Nanobody mutants against a clostridial chemotaxis protein

Target, a chemotaxis protein from Clostridia (possibly one domain of it): MNVEDRKFLDRINKYAEKVLGDIDPQKTPVSLQLEKLKPEMERIAGETGEALDDIFIRYMDLASEAGAEAERKLKEELGPDLDLDLGGE

Starting nanobody: DVQLVESGGGLVQAGGSLRLSCAASGFTFSNFNMYWGRQAPGKGREWVSGINRDGRNTAYAKSVKGRFTISRDNAKNTLYLQMNNLKPEDTALYYCAREGYVPRAQFYWGQGTQVTVSS

Computed backbone of the complex, before any changes:
């Protein structure tokens, strides 16, 4: 992941902290969470001239990559017994 | 505003014990897995322990397993780390962390509390 991809991901994730307040991230569909992020994605599309759909695809690809890397580090350091889903319903 | 405030650090002799607390506000604490991390001088940050939302599943780094106990009190919005049989290598700034949003966004980190273990 290059510097520009990190800046893009960090910008949207920071916006997520502002707009996803009291949601339960394990019980709230990703599509509903993404809908809350749409205003910031629209701002980026306007700044860059890119289509909104391309911004969504780019975010999902980068977020999935970063999530897999974070999961790997967490499992490596806390061991294979960590299961993030055990408390979720 | 999201806030995580750690406390309970201090200076302790090797073999001693400390209990760290993390007061959470600005989000629904019971919806999130929570973690402790630490950063020793001159080293990268490492994970120490994790606990699921209802407190029934826990995990520990190999170096602290059997000595540290993570727990949470969802009614008080507070995360805990009981640290027993402390060693000089446990000296670090200890942080609590909340898991991120969609789909594994950045963890939210507190400011940390210093633990110093003298030999």
């Amino acid at each position: 992941m290059n510097v520009e991809d990190r800046k893009f991901l960090d910008r949207i994730n920071k916006y997520a902290e502002k707009v996803l307040g009291d949601i339960d991230p394990q019980k709230t569909p990703v599509s509903l969470q993404l809908e809350k992020l749409k205003p910031e994605m629209e701002r980026i599309a306007g700044e860059t001239g890119e289509a909104l759909d391309d911004i969504f695809i780019r975010y999902m690809d980068l977020a999935s990559e970063a999530g897999a890397e974070a999961e790997r580090k967490l499992k490596e350091e806390l061991g294979p017994d960590l299961d993030l889903d055990l408390g979720g319903e | 505003d999201v806030q995580l405030v750690e406390s309970g650090g201090g200076l302790v002799q090797a073999g001693g014990s400390l209990r760290l607390s993390c007061a959470a506000s600005g989000f629904t604490f019971s919806n999130f897995n929570m973690y402790w991390g630490r950063q020793a001088p001159g080293k990268g940050r490492e994970w120490v322990s994790g606990i699921n939302r209802d407190g029934r599943n826990t995990a520990y780094a190999k170096s602290v397993k059997g000595r540290f106990t993570i727990s949470r009190d969802n009614a008080k919005n507070t995360l805990y780390l009981q640290m027993n049989n402390l060693k000089p290598e446990d000296t670090a700034l200890y942080y609590c962390a909340r898991e991120g949003y969609v789909p594994r966004a950045q963890f939210y980190w507190g400011q940390g509390t210093q633990v110093t273990v003298s030999s």

The site includes a polar target loop from Asp22 to Lys27, helical surfaces bearing Glu17, Leu34 and Ala63, and a hydrophobic patch around Leu74 and Leu78. Numbering runs sequentially along each chain rather than by an antibody scheme. All structures and binding outcomes here are computed, not measured. Each mutant is built from and compared with the current lead, initially the starting nanobody, and every replacement is in the binder.

1. Is Tyr35Trp/Gly100Glu/Ala105Val expected to enhance or reduce affinity? It is expected to reduce it greatly. In the lead, CDR1 Tyr35 rests on target Leu74, Leu78 and Leu84, CDR3 Gly100 grazes target Pro25, and Ala105 has no steady partner. The mutant cannot be placed reliably on the target. Added bulk or charge may be responsible, but no replacement can be singled out.

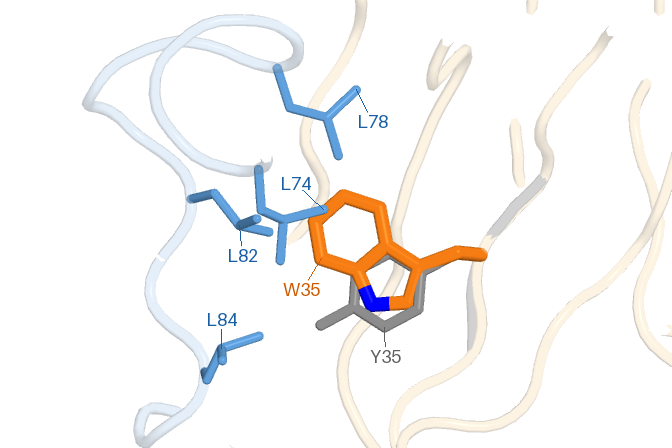
Tyr35Trp laid onto the earlier pose near target Leu74, Leu78, Leu82 and Leu84, with the old side chain gray, the new one orange and target residues blue. Only one of the repeated predictions is pictured each time, with dashes for its possible hydrogen bonds; some don't hold up in repeat predictions, and the text doesn't count them.

2. Does Phe32Tyr/Arg53Lys/Ala105Ser favour or disfavour binding? It disfavours predicted binding, and no dependable pose emerges. In the lead, Phe32 lies against target Pro25, while CDR2 Arg53 forms a salt bridge with target Asp24 and a hydrogen bond to Gln26. Lysine keeps the charge but may not serve both partners, though the other replacements could also matter.

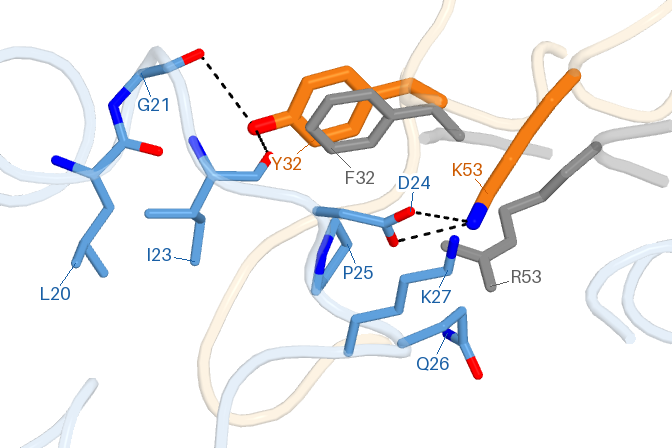
Arg53Lys and Phe32Tyr with target Asp24, Pro25, Gln26 and Lys27.

3. After Arg53Ser/Arg104Gln, does the nanobody bind more or less avidly? Less avidly, the prediction suggests, and its placement becomes uncertain. Binder Arg104 has no steady contact in the lead, so suspicion falls on Ser53, which is short and cannot form the salt bridge with target Asp24.

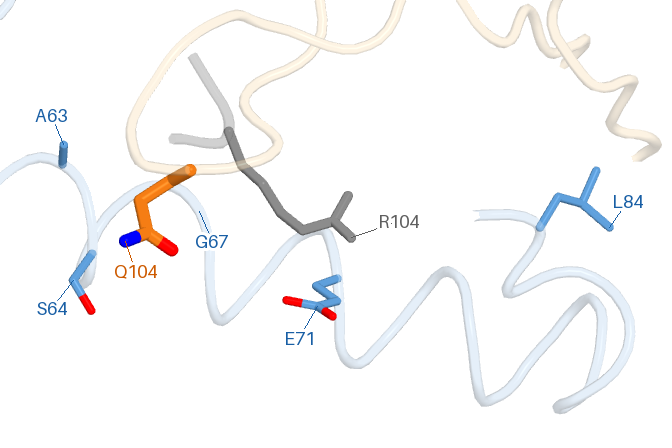
Arg104Gln with target Ala63, Ser64, Gly67, Glu71 and Leu84.

4. Gly50Arg binds better than the current lead: agree or disagree? Disagree; it is modelled as about equal and is not kept. CDR2 Gly50 only brushes target Leu78, whereas arginine reaches target Leu82 and pairs with Asp85. Binder Asn33 and Tyr35 lose packing on the target's leucine patch, which may cancel the gain.

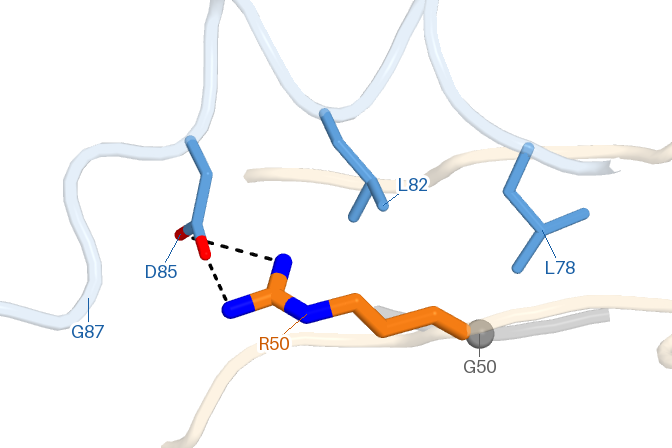
Gly50Arg with target Leu78, Leu82 and Asp85.

5. Would Arg53Ser/Val102His bind more weakly or more strongly than the current lead? More weakly, by prediction, with no trustworthy pose. The lead's Val102 nestles against target Gln33 and Leu34, its backbone hydrogen-bonded to target Gln33 and Tyr59. The larger, more polar histidine may fit poorly, but losing Arg53 could be explanation enough.

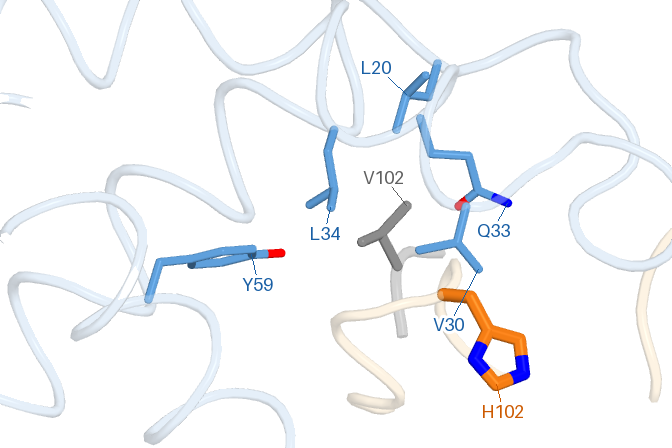
Val102His with target Gln33, Leu34 and Tyr59.

6. Is binding increased, decreased or unchanged by Pro103Phe/Arg104Lys? Predicted binding is increased, and this mutant becomes the lead. CDR3 Pro103 packs only against target Ala63, while phenylalanine spreads over Tyr59, Met60, Ala63 and Ser64. Covering more of that helix plausibly outweighs the lost hydrogen bond from binder Val102 to target Tyr59. Lys104 merely skims target Gln26 and Asp85.

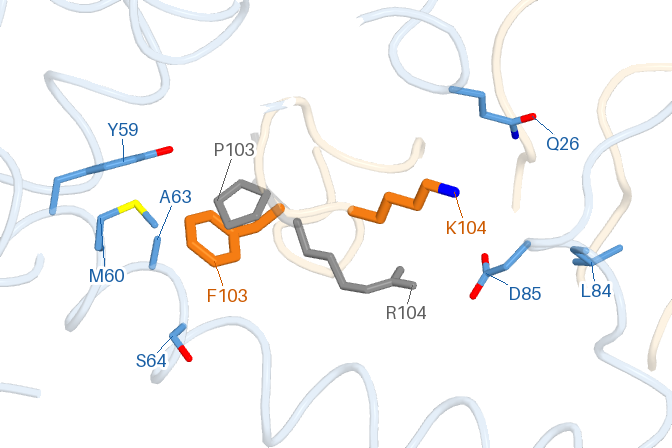
Pro103Phe and Arg104Lys with target Gln26, Tyr59, Met60, Ala63, Ser64 and Asp85.

7. Should Lys104Arg enhance or reduce affinity? It is expected to enhance it, and is carried forward. The restored arginine packs against target Gln26 and Gly87 and holds Asp85 by a salt bridge and a hydrogen bond to its backbone. Its longer reach and broad guanidinium group probably help. The new lead differs from the start only by Pro103Phe, which isolates that replacement as a predicted gain.

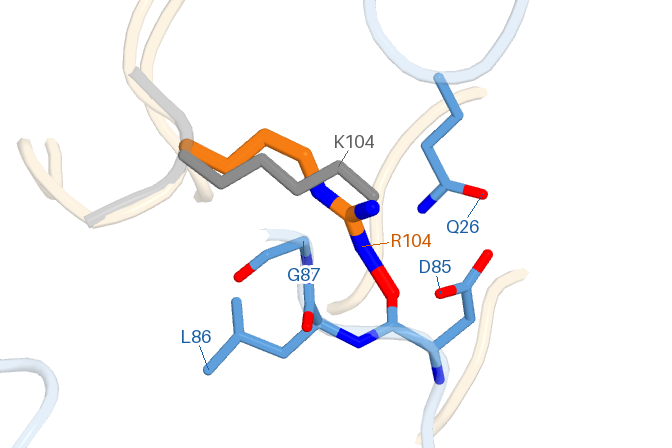
Lys104Arg with target Gln26, Asp85 and Gly87.

8. Does Asn31Tyr/Gln106Thr favour or disfavour binding? It does neither in the model, so the lead stands. CDR1 Tyr31 adds target Ile23 to the existing Asp24 contact, but CDR3 Thr106 gives up glutamine's hydrogen bond to target Asn13 and its packing on Ala63. Gain and loss may offset each other.

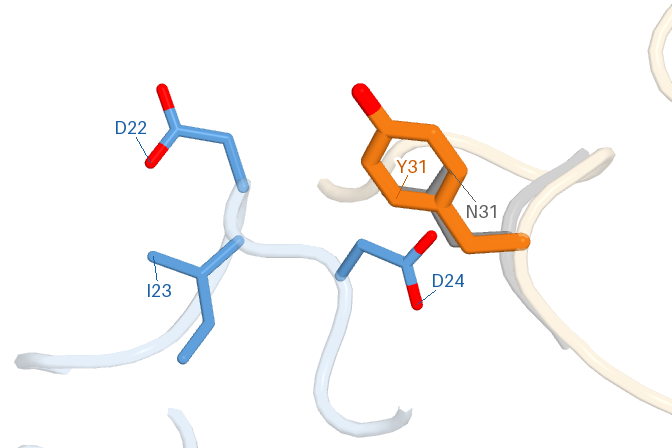
Asn31Tyr with target Asp22, Ile23 and Asp24.

9. After Phe27Tyr, is binding more or less avid? Apparently neither; computed binding is unchanged, and the lead stays. Either ring at this CDR1 position scarcely reaches target Gly21. Hydrogen bonds appear elsewhere, from binder Asn31, Asn33 and Asn52, without evident benefit.

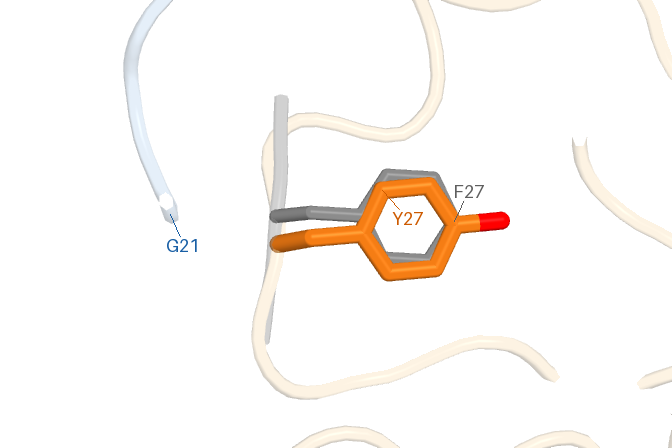
Phe27Tyr with target Gly21.

10. Gly100Asp improves on the current lead: agree or disagree? Disagree; it is predicted to bind far worse, with no reliable pose. Gly100 makes only glancing contact with target Pro25, so its value probably lies in its small size or backbone freedom, which may let CDR3 settle into place. A negative charge may also be unwelcome near this acidic target.

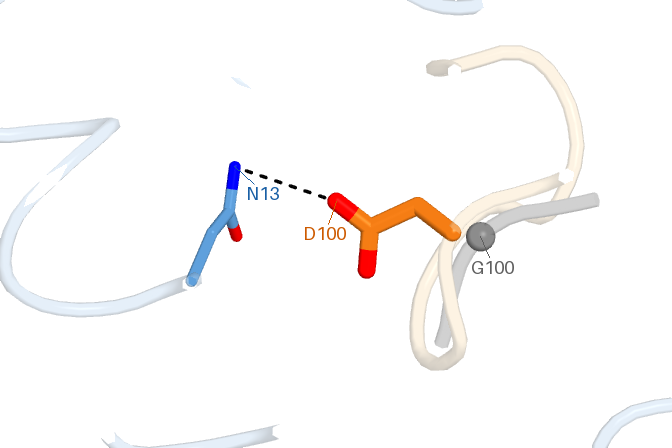
Gly100Asp with target Asn13.

11. Would Tyr35His/Asn57Arg/Gln106Gly be a weaker or stronger binder than the current lead? Much weaker, according to the model, and the pose shifts. His35 lacks tyrosine's packing on the target leucines, Gly106 loses the hydrogen bond to target Asn13, and CDR2 Arg57, like the asparagine before it, only grazes the target's tail. Binder Phe32 also leaves target Pro25, so the disruption spreads beyond the replaced positions.

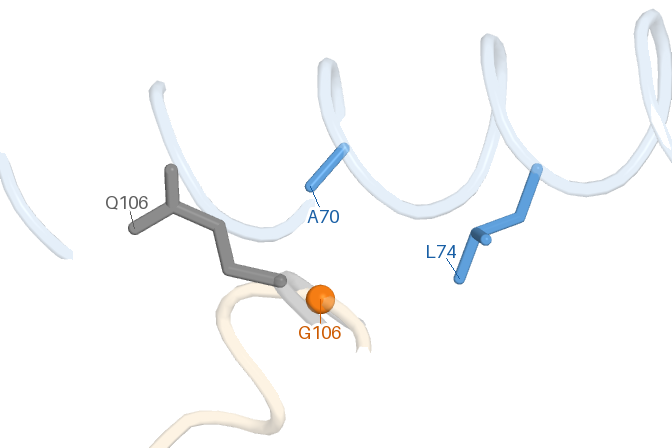
Gln106Gly with target Ala70 and Leu74, the old binder laid onto the new pose.

12. Does Asn31Gly/Tyr35Trp leave binding increased, decreased or unchanged? Modelled binding is decreased. Gly31 loses the packing on target Asp24, while Trp35 keeps target Leu74, Leu78 and Leu84 and adds Leu82 and Leu86. Wider contact need not mean better fit: either the bulky ring or the loss at position 31 could carry the cost.

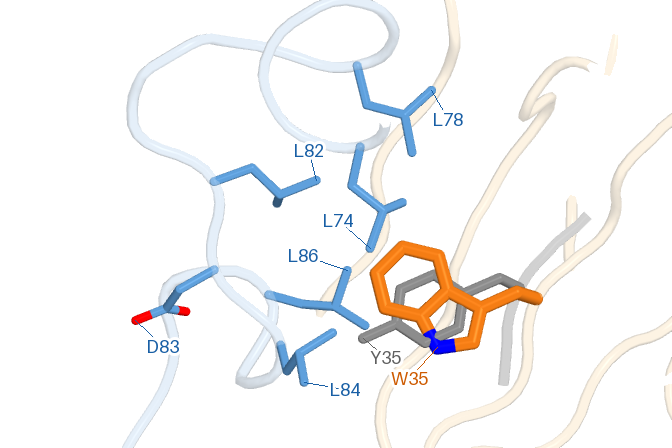
Tyr35Trp with target Leu74, Leu78, Leu82, Leu84 and Leu86.

13. Is Gly26Arg expected to be affinity-enhancing or affinity-reducing? It is expected to be neither, and is not retained. Glycine and arginine both just skirt target Gly21, suggesting that this edge of CDR1 offers a long side chain room but no partner.

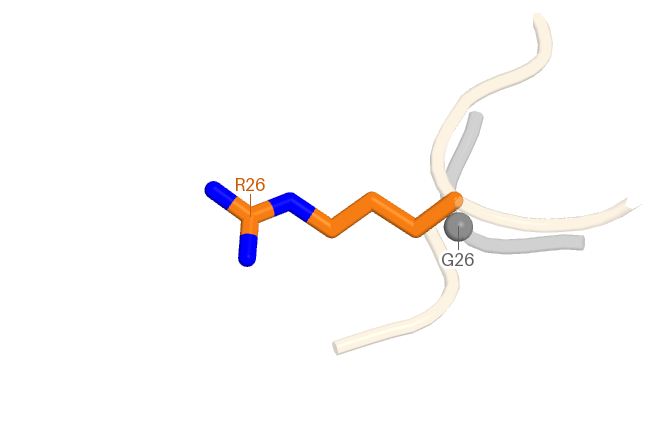
Gly26Arg, with no target residue close enough to be drawn.

14. Is binding favoured or disfavoured by Arg53Leu/Ala59Ser? It is strongly disfavoured in the prediction. Leu53 still lies against target Gln26 but loses both the hydrogen bond to it and the salt bridge with Asp24. CDR2 Ser59 keeps target Leu82 and adds a hydrogen bond to the Leu78 backbone. Losing arginine's polar contacts seems the likelier cause, though it is not tested alone.

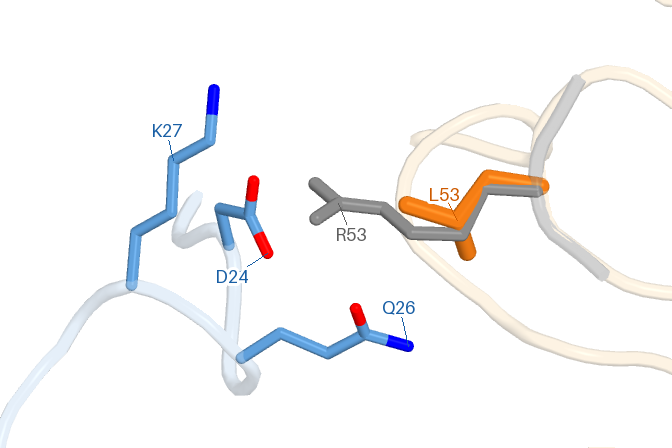
Arg53Leu with target Asp24, Gln26 and Lys27.

15. After Asn31Tyr/Asn33Asp/Phe107Met, does the nanobody bind more or less avidly? More avidly, the model suggests, and all three replacements enter the lead. Tyr31 covers target Ile23 as well as Asp24, Asp33 keeps the hydrogen bond to target Gln26, and Met107 trades packing on target Ala70 for a light touch on Leu74. Binder Glu99, Ala105 and Gln106 gain packing on target Gln26, Ala70 and Ala66 respectively, while Gln106 releases target Asn13. CDR3 may be seated better, but the credit belongs to the combination.

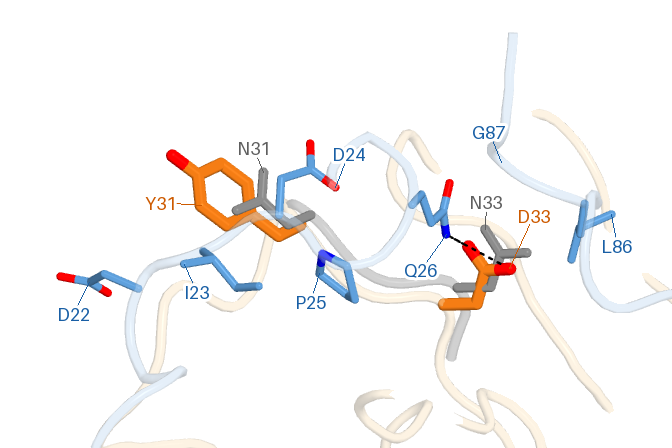
Asn31Tyr and Asn33Asp with target Ile23, Asp24, Pro25 and Gln26.

16. Tyr31His/Phe32Tyr/Gln106Pro is a better binder than the current lead: agree or disagree? Disagree; its computed binding is far worse. His31 and Tyr32 add hydrogen bonds to the target backbone around Ile23, but Pro106 loses glutamine's bond to the backbone of target Ala66. The salt bridge between binder Arg98 and target Glu17 also disappears, so the rigid proline may be distorting CDR3.

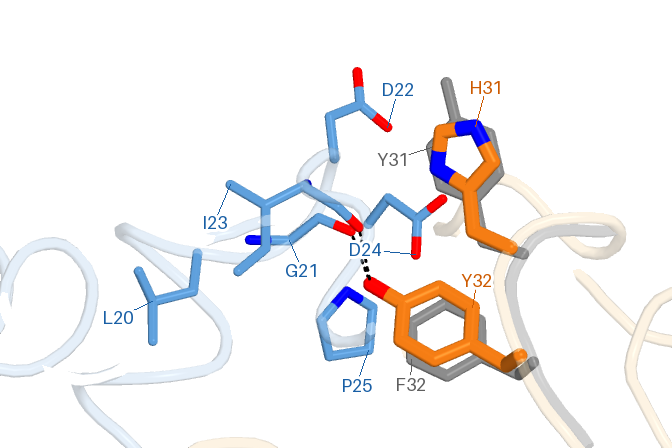
Tyr31His and Phe32Tyr with target Gly21, Ile23, Asp24 and Pro25.

17. Would Thr28Val/Asn52Trp/Arg104Lys bind more weakly or more strongly than the current lead? Far more weakly, by prediction. CDR1 Val28 lacks the hydroxyl that bonds to target Asp22, and binder Glu99 loses its packing on target Gln26. Trp52 exchanges a faint contact with target Leu86 for packing on Asp83, and Lys104 gains a salt bridge with target Asp85, yet neither rescues the mutant. The contacts do not settle which replacement costs most.

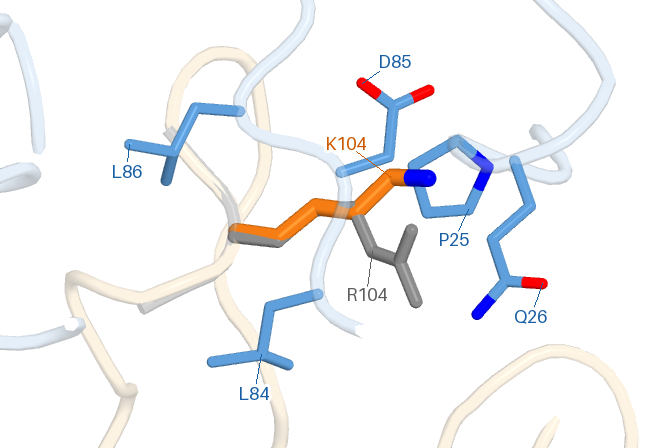
Arg104Lys with target Gln26 and Asp85.

18. Is binding increased, decreased or unchanged by Gly50Asp? Predicted binding is sharply decreased, and no convincing pose is found. Gly50 sits beside target Leu78, and since arginine is tolerated here, size alone is an unlikely cause. A short carboxylate probably suits neither the target's leucines nor its nearby acidic tail.

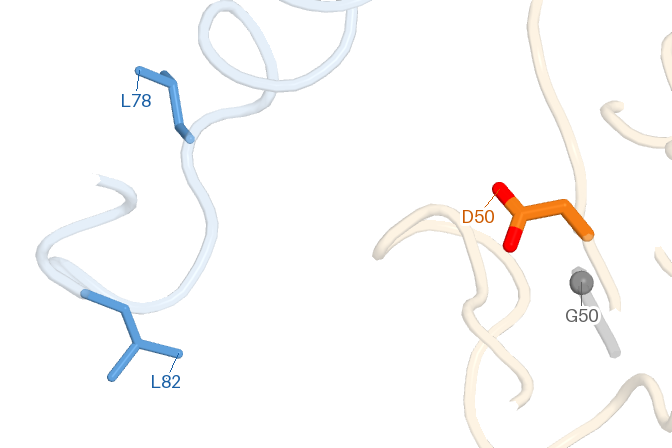
Gly50Asp with target Leu78 and Leu82.

The best design overall is mutant 15, which carries Asn31Tyr/Asn33Asp/Pro103Phe/Phe107Met and is predicted to bind far better than the start, with a confidently modelled interface.

Final nanobody: DVQLVESGGGLVQAGGSLRLSCAASGFTFSYFDMYWGRQAPGKGREWVSGINRDGRNTAYAKSVKGRFTISRDNAKNTLYLQMNNLKPEDTALYYCAREGYVFRAQMYWGQGTQVTVSS

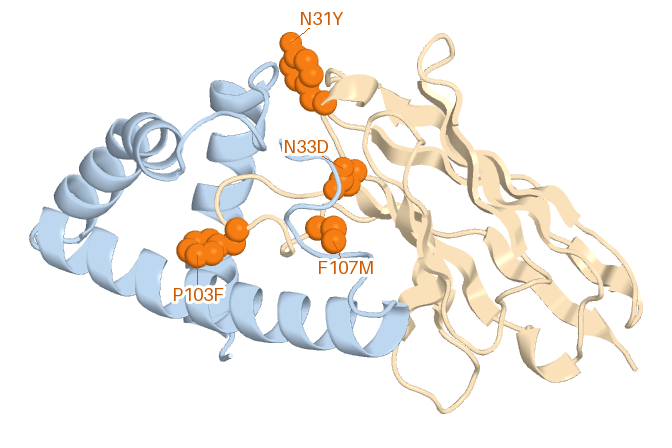
The whole final complex, with the target pale blue, the binder pale orange and side chains that differ from the start as orange spheres.

Against the target's helices, the predictions favour a CDR3 with glycine at 100, hydrophobic packing from Tyr101 and Val102, and phenylalanine over proline at 103. Binder Arg98 pairs with target Glu17, and Gln106 bonds to the target backbone. Along the target's polar loop, they favour keeping the binder's Thr28 hydroxyl, Phe32 ring and Arg53 guanidinium, with arginine over lysine at 104. Binder Tyr35 and framework Trp47 supply aromatic cover for the leucine patch, and Tyr31, Asp33 and Met107 are favoured as a set.

The predictions most clearly disfavour aspartate at binder positions 50 and 100. Every mutant replacing Tyr35 or Arg53 also fares worse, though always alongside other replacements. Extra contacts are not expected to help when they come at the expense of these established ones.